Client: The target is a transcription elongation factor GreA/GreB C-terminal domain-containing protein from Paenibacillus.

Target sequence: MNHSLLLQTSRTQLVKQLLYFDEERNGFLNHYYPGKHPQRKQAEELINRYCTVLEQLLSDYSEEKLCSSVLIGSRLDLRYLADGYIDTYTIVFPAYTDPAEGKISWLSPLGMQLLMAQRNHEYELEVPSGKISVMIDNISFENSGEVDSAV

Starting binder: NIRIDVELDDNEDNDRIIRYSMFFLPAVLGGVEVERLSKDRFTIEVDASKVASLKIRVERDEDGRIVRVTVTARAADSEETETLNIRVRRR

The predicted pose of the binder on its target:
Amino acid sequence: MNHSLLLQTSRTQLVKQLLYFDEERNGFLNHYYPGKHPQRKQAEELINRYCTVLEQLLSDYSEEKLCSSVLIGSRLDLRYLADGYIDTYTIVFPAYTDPAEGKISWLSPLGMQLLMAQRNHEYELEVPSGKISVMIDNISFENSGEVDSAV
Amino acid sequence: NIRIDVELDDNEDNDRIIRYSMFFLPAVLGGVEVERLSKDRFTIEVDASKVASLKIRVERDEDGRIVRVTVTARAADSEETETLNIRVRRR
């Protein structure tokens, strides 16, 4: 695998995400949160924070920084601290959700909590059964961050 | 190396156009340097042997105002052409 080519392909995908959120944000939110959906404002605030993270990353881009926090397109190993069990997820745009391949939307309850989480930091996640403690052991960018089509 | 000096018309979105160009060109071409000189000006310096194509197209409305900037680039070692379409926001 050519790491240099993967790194540049990942960089291009992230630039396209940044422009997508700049130009297509309202269309995206209208599609997934029509009207005055109560979660629309929360999603918009998350987009704002994510775009700030992307700009910082793209201004001083490296593989180390690409793999230090969870982005849309990242594959991550999520370790449950209570029993050591590990789940693997890939964070994607909603159109590319695929539970059989572990691809979860960044808009899902789990995806929204994992987005921008840092590698090797401990987090408490809100799940239907209550709160659970986790750590993200590994992050890799799998070029799974293609933006939704503008619909 | 080739050096390309770009000067945009006075436009309230020049900051966006330059900023997205500064993110995009290094992502596609690799090893290119883009330096911002002012609110309207930036330079691109690139090893010509690493570039297959680089095009910057400007679309204008009937009043001569920029409405879209399209940056198209392909690295010499790539079969894929990448395109970034920046729509100018009106305020």
């Amino acid at each position: 695998m050519n790491h240099s080519l993967l790194l540049q392909t990942s960089r291009t995908q992230l630039v396209k995400q940044l422009l997508y959120f700049d130009e297509e944000r309202n269309g995206f939110l209208n599609h997934y949160y029509p009207g005055k959906h109560p979660q629309r404002k929360q999603a918009e605030e998350l987009i704002n924070r994510y775009c700030t993270v992307l700009e910082q990353l793209l201004s001083d881009y490296s593989e180390e920084k690409l793999c230090s926090s969870v982005l849309i397109g990242s594959r991550l190993d999520l370790r449950y601290l209570a029993d050591g069990y590990i789940d693997t997820y890939t964070i994607v745009f909603p159109a590319y959700t695929d539970p059989a391949e572990g691809k979860i939307s960044w808009l899902s309850p789990l995806g929204m909590q994992l987005l921008m989480a840092q590698r090797n930091h401990e987090y408490e996640l809100e799940v239907p059964s209550g709160k659970i403690s986790v750590m993200i052991d590994n992050i890799s960018f799998e070029n799974s961050g293609e933006v939704d089509s503008a619909v | 190396n080739i050096r390309i000096d770009v000067e945009l018309d006075d436009n309230e979105d020049n900051d966006r156009i330059i900023r997205y160009s500064m993110f995009f060109l290094p992502a596609v071409l690799g090893g290119v340097e883009v330096e911002r000189l002012s609110k309207d000006r930036f330079t691109i310096e690139v090893d010509a042997s690493k570039v297959a194509s680089l095009k910057i197209r400007v679309e204008r409305d009937e009043d001569g105002r920029i409405v879209r900037v399209t940056v198209t680039a392909r690295a010499a070692d790539s079969e894929e052409t990448e395109t970034l379409n920046i729509r100018v926001r009106r305020r």

Consultant: All structures and binding effects here are computed, not measured, and may be mistaken.

Client: How does R16L/F23M/R87I look for binding? The binder's R16 forms salt bridges with target D22 and E23, and its R87 with E23 and E24. Binder F23 rests against target V15, L18, E55 and L58.

Consultant: Poor; predicted binding deteriorates, and no reliable placement emerges. Leucine and isoleucine cannot pair with acids, which may explain it, though the lost aromatic ring could also matter.

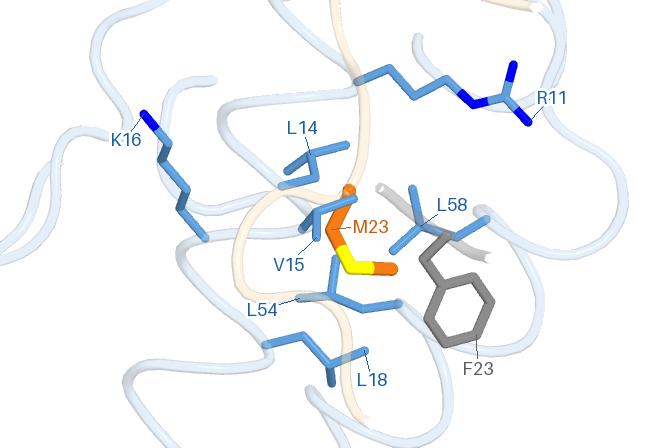
F23M is overlaid on the parent's pose near target V15, L18 and L58, with the old side chain gray, the new orange and target residues blue. In every panel, a dashed line is a polar contact in that particular model; the text counts only contacts that most of the models share.

Client: Is N11D/A75H a better binder than the parent, our best so far? Neither loop residue N11 nor strand residue A75 of the binder steadily touches the target.

Consultant: No, it is predicted to be poorer, with an uncertain pose. The contacts don't explain this.

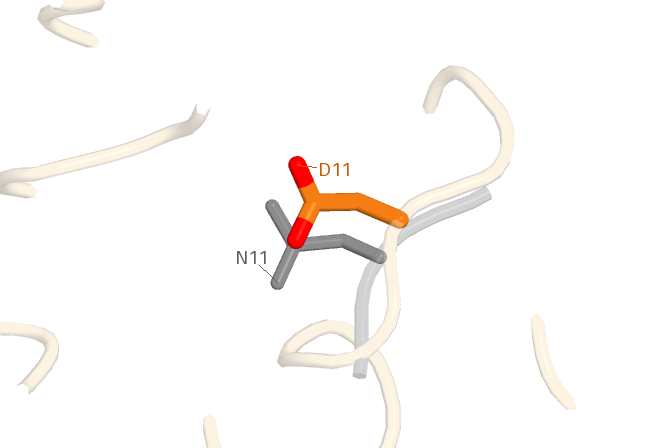
N11D is overlaid on the parent's pose, with no target residue nearby.

Client: Does R16F/Y20Q/R87I reduce binding? Besides both arginines, it replaces the binder's Y20, which lies against target L18, L19 and D22 and hydrogen-bonds to D22.

Consultant: Yes, predicted binding falls, and the complex is unresolved. Glutamine can hydrogen-bond but lacks a ring to cover the leucines, so packing and charge pairing may both suffer.

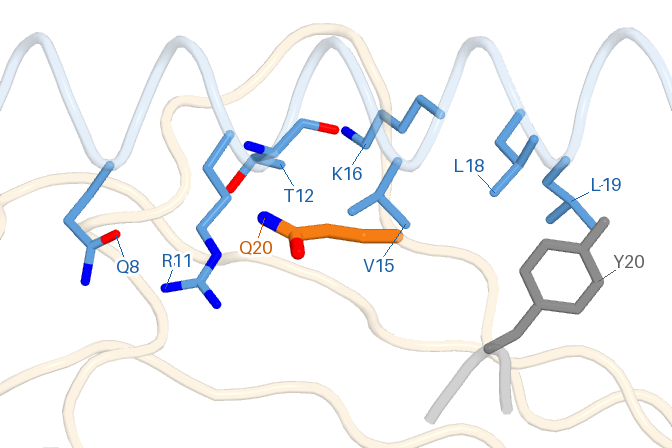
Y20Q is overlaid on the parent's pose near target V15, L18 and L19.

Client: How does A27V/I86L/R87E look? Binder A27 nestles against target R11 and T12, while I86 grazes target E23 beside the salt-bridging R87.

Consultant: Unfavorable; modelled binding weakens, with no dependable pose. Glutamate facing target E23 and E24 probably turns attraction into repulsion, although the swaps aren't separated.

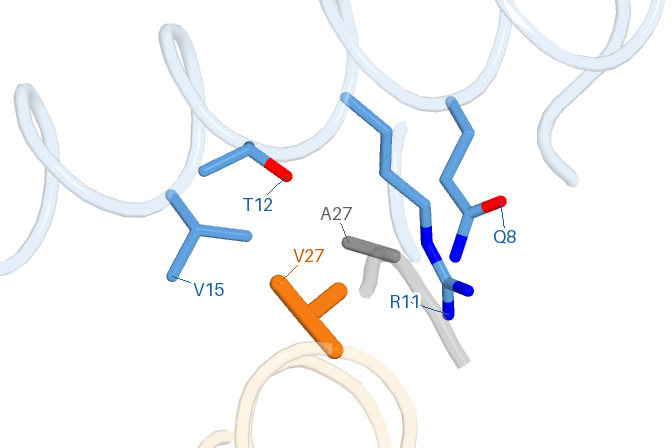
A27V is shown with target Q8, R11, T12 and V15.

Client: Is V46A/V69I better than the parent? Both valines sit in binder strands without lasting target contact.

Consultant: No, it is expected to bind less well, and its placement is doubtful. Altered packing within the binder is possible, but the interface offers no explanation.

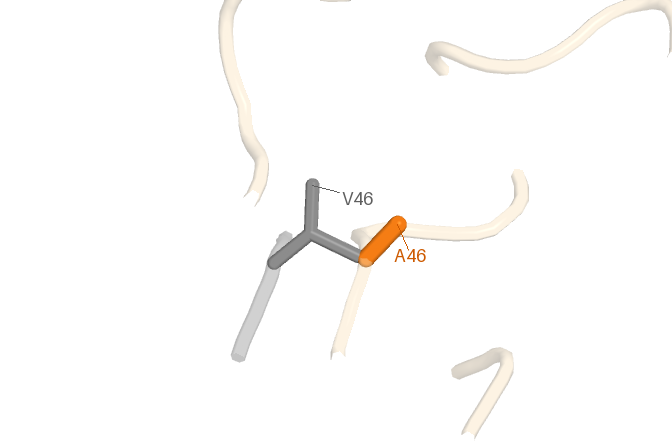
V46A is shown, with no target residue close enough to draw.

Client: Does R16H/V28N/E82W reduce binding? Binder R16 pairs with target D22 and E23, and V28 brushes target T12. Binder E82 touches T12 and forms a salt bridge with target K16.

Consultant: Yes, in the prediction, which finds no settled pose. Histidine is mostly neutral and tryptophan uncharged, so salt bridges are probably lost at two sites.

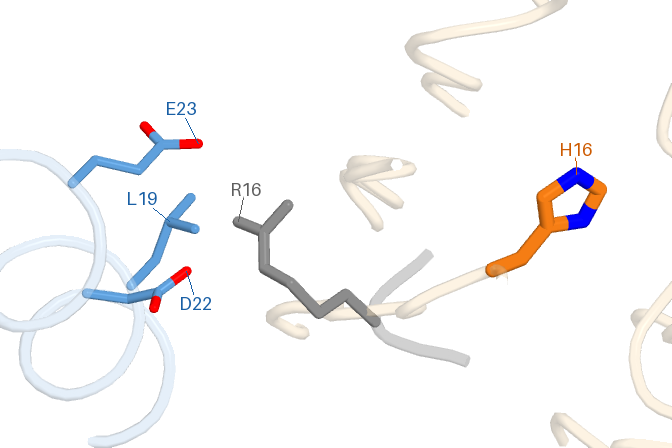
R16H is overlaid on the parent's pose beside target L19, D22 and E23.

Client: How does R16E/R19K/N85F look? Alongside R16, it changes binder R19, which skims target E55, and binder N85, which lightly touches target L19 and E23.

Consultant: Poor; computed binding declines, and the docking is unreliable. Lysine keeps the charge at 19, but glutamate at 16 would face two target acids, making it the likeliest culprit.

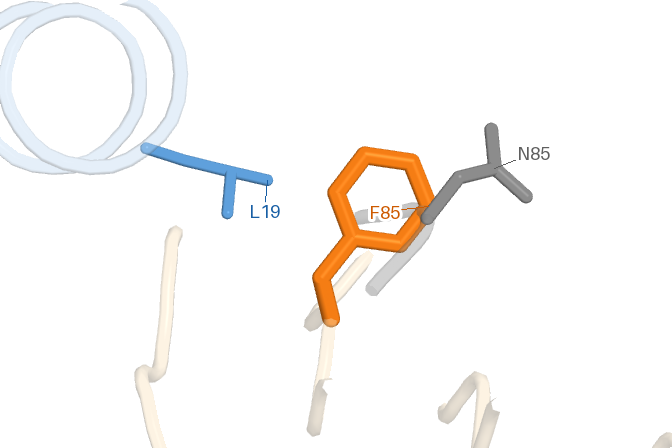
N85F is overlaid on the parent's pose next to target L19.

Client: Is P26Y/A27Y/I86K the better binder? Binder P26 makes a backbone hydrogen bond to target Q8, A27 meets target R11 and T12, and I86 grazes target E23.

Consultant: No, it is predicted to be weaker, without a trustworthy pose. Two neighboring tyrosines may crowd a spot where small residues let the binder's helix approach closely.

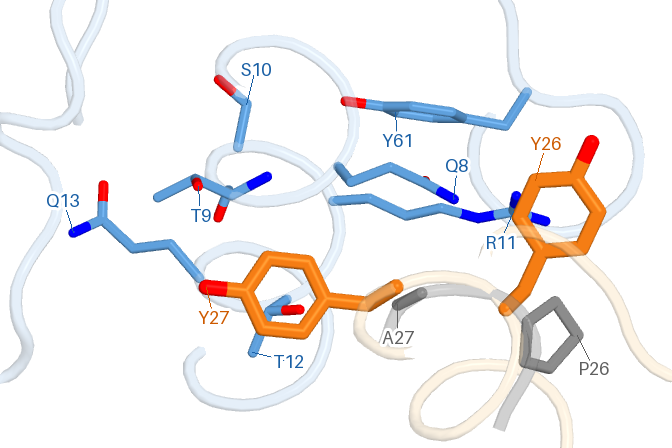
A27Y and P26Y are overlaid on the parent's pose near target Q8, R11, T12 and Y61.

Client: Does Y20L/F24A/R89M reduce binding? Binder Y20 and R89 both engage target D22, Y20 also covers target L18 and L19, and binder F24 leans on target V15.

Consultant: Yes, expected binding drops, and no clear arrangement appears. Removing two rings and two partners for D22 plausibly weakens hydrophobic and polar contacts together.

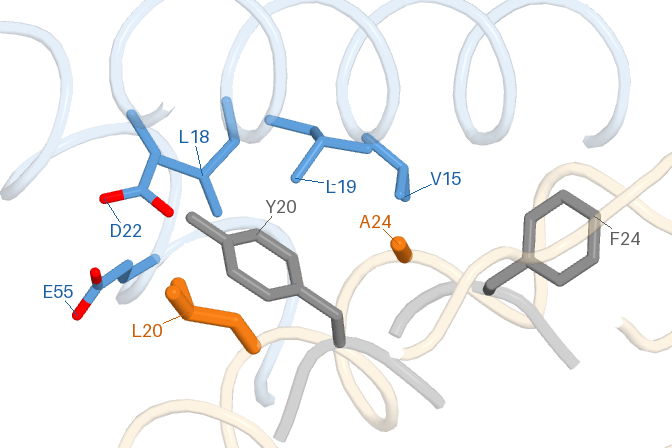
Y20L and F24A are overlaid on the parent's pose by target V15, L18, L19 and D22.

Client: How does A27H/E82Q/R87K look? Binder A27 sits against target R11 and T12, E82 pairs with target K16, and R87 with target E23 and E24.

Consultant: Unpromising; predicted binding worsens, and the pose is uncertain. Lysine stays positive but lacks arginine's broad hydrogen-bonding group, glutamine drops a charge, and histidine adds bulk. Any of these could contribute.

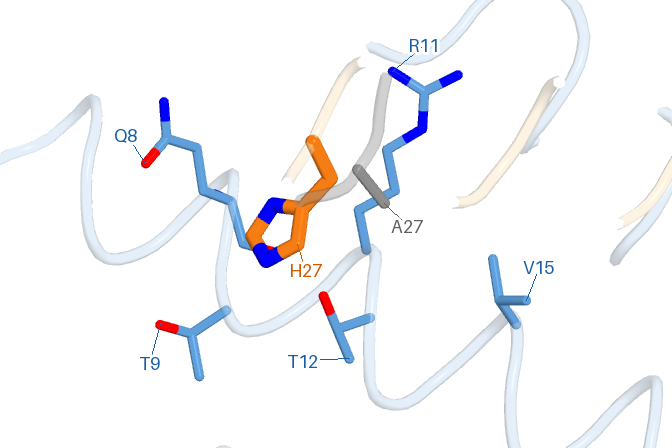
A27H is shown with target Q8, R11, T12 and V15.

Client: Is A27T/G30H an improvement on the parent? Along with A27, it replaces a binder loop glycine that just reaches target Q8.

Consultant: No, it is modelled as poorer, with no firm placement. Branched threonine suits helices less than alanine does, and the loop may need glycine's flexibility.

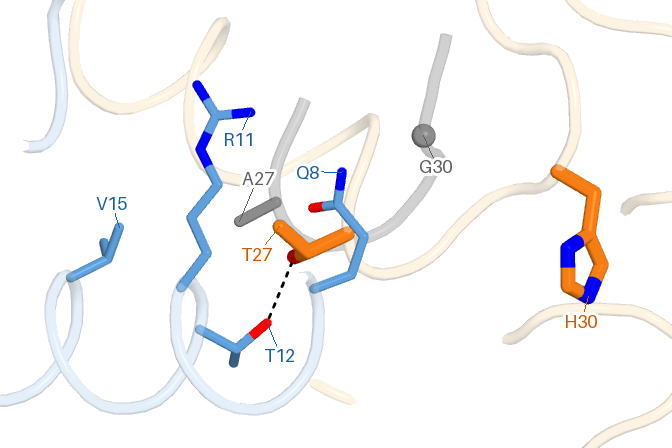
A27T and G30H are shown near target Q8, R11, T12 and V15.

Client: Does R16A/F24M reduce binding? Binder R16 bridges target D22 and E23, and F24 contacts target V15.

Consultant: Yes, binding is predicted to fall, and the pose is unresolved. Every replacement of R16 so far gives up its positive charge, suggesting that it matters, though other swaps always come along.

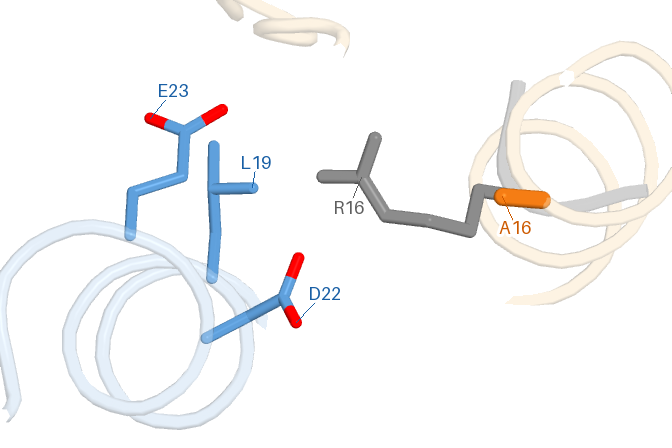
R16A is overlaid on the parent's pose beside target L19, D22 and E23.

Client: How does P26L/V58E/N85E look? Binder P26 has its backbone hydrogen bond to target Q8, V58 has no steady target contact, and N85 brushes target L19 and E23.

Consultant: Promising; predicted binding improves greatly, and this candidate becomes the parent. Binder L26 only grazes target R11, E58 makes no steady contact, and E85 keeps the same light touches. Binder R87 gains a hydrogen bond to the backbone of target E23, while F23 loses its packing against target E55. Replacing proline may steady the helix, but the contacts hardly explain so large a gain, and no swap can be credited alone.

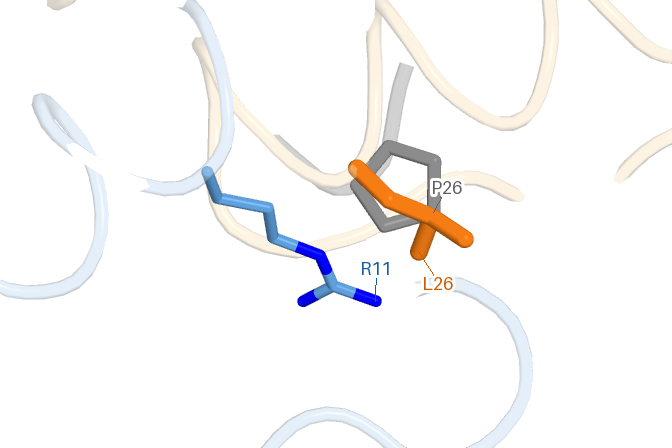
P26L is shown beside target R11.

Client: Is V46A/A52E better than this parent? Both positions lie in binder strands, without steady target contact.

Consultant: Yes, it is predicted to be the better binder, and it becomes the parent, keeping the previous three swaps. Neither new residue settles against the target, but binder Y20 gains a hydrogen bond to the backbone of target L18, and binder I86 now rests on target L19. The effect is presumably indirect. V46A also appears in an earlier, weaker candidate, so the accompanying swaps seem to matter.

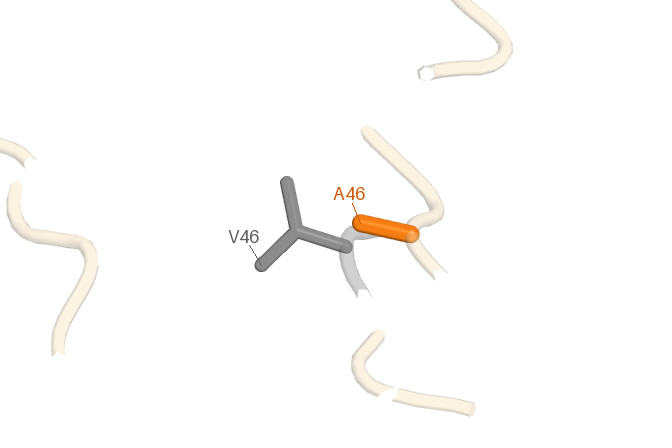
V46A is shown, with no target residue in drawing range.

Client: Does L84F/R87M reduce binding? Binder L84 lies against target L19, while R87 forms a backbone hydrogen bond with target E23 and salt bridges with E23 and E24.

Consultant: Yes, computed binding falls sharply, leaving no credible pose. Methionine is long but cannot pair with those acids, and phenylalanine may fit poorly against L19.

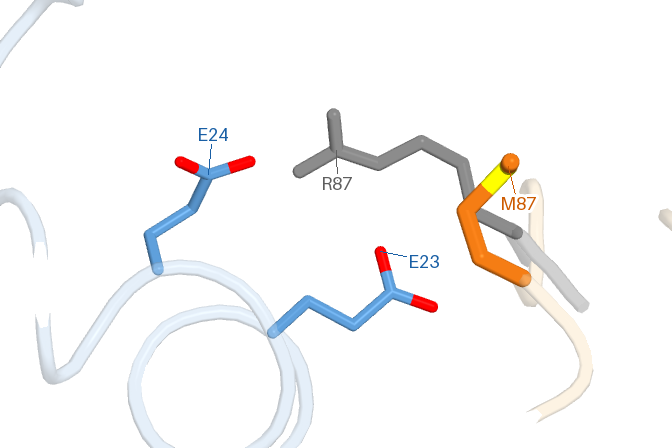
R87M is shown with target E23 and E24.

Client: How does Y20H/E82Y look? Binder Y20 covers target L18 and L19 and hydrogen-bonds to D22 and the L18 backbone. Binder E82 pairs with target K16.

Consultant: Very poor; predicted binding deteriorates greatly, and the placement is unreliable. Histidine probably cannot match tyrosine's reach, and tyrosine at 82 offers K16 no negative charge.

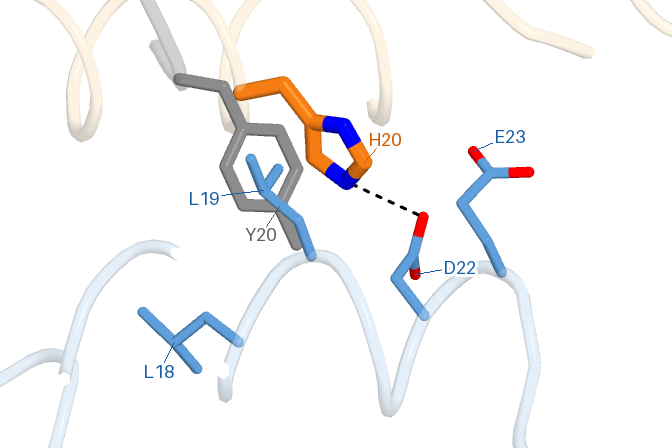
Y20H is shown with target L18, L19, D22 and E23.

Client: Is F23Y/A27M a better binder than the parent? Binder F23 currently touches target V15, L18 and L58, and A27 touches target R11.

Consultant: No, it is predicted to be far poorer. Binder Y23 keeps those contacts, adds target S59 and hydrogen-bonds to E55, while M27 reaches target R11, T12, L58 and Y61. However, binder Y20 loses its hydrogen bond to the target's L18 backbone. The larger side chains may shift the helix, so extra contacts need not mean a better fit.

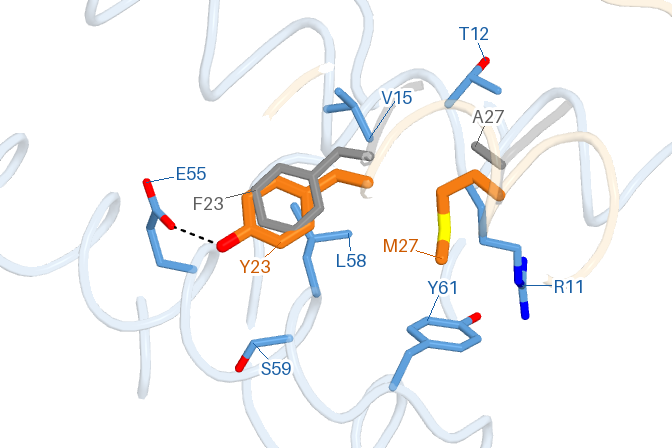
F23Y and A27M are shown among target R11, T12, V15, E55, L58, S59 and Y61.

Client: Does L26W/L84R reduce binding? Binder L26 skims target R11, and L84 sits against target L19.

Consultant: Yes, expected binding drops steeply, with no dependable pose. Arginine puts charge against a hydrophobic leucine, and tryptophan may be too bulky at 26.

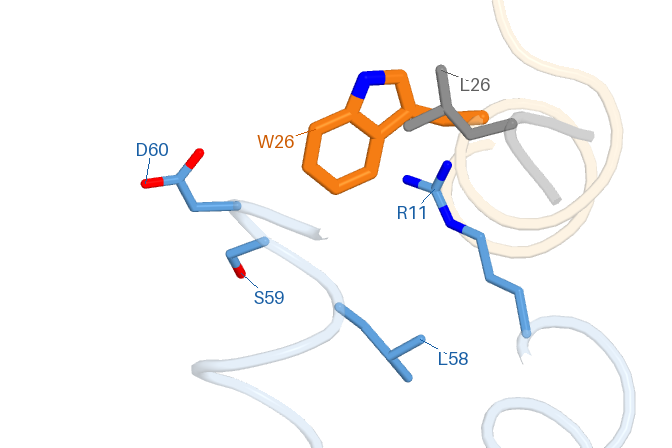
L26W is overlaid on the parent's pose near target R11, L58, S59 and D60.

Client: Which design is best overall?

Consultant: The one carrying P26L/V46A/A52E/V58E/N85E. Its interface is modelled confidently, and it is predicted to bind far better than the starting design.

Final binder: NIRIDVELDDNEDNDRIIRYSMFFLLAVLGGVEVERLSKDRFTIEADASKVESLKIREERDEDGRIVRVTVTARAADSEETETLEIRVRRR

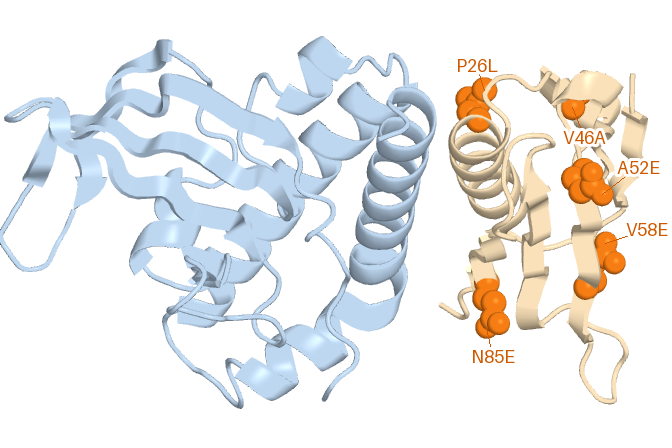
The final complex shows the target in pale blue, the binder in pale orange and side chains changed from the start as orange spheres.

Client: What does this target want from a binder?

Consultant: The predictions favor a hydrophobic center bordered by complementary charges. On the binder's helix, Y20 covers target L18 and L19 and hydrogen-bonds to D22 and the L18 backbone, while F23 meets target V15, L18 and L58. From the binder's strand, aliphatic L84 and I86 rest on target L19.

Around them, the predictions favor arginine at binder 16 for target D22 and E23, and at 87 for E23 and E24, with glutamate at 82 for target K16. Binder R19 also pairs with target E55 in the final model. Position 27 appears to suit a small alanine against target R11, and the best design has leucine instead of proline at 26.

They disfavor removing or reversing those charges, replacing Y20 or F23, enlarging A27, and placing large rings at 26 or a ring or charge at 84. Since every candidate combines swaps, these preferences for individual positions remain inferences.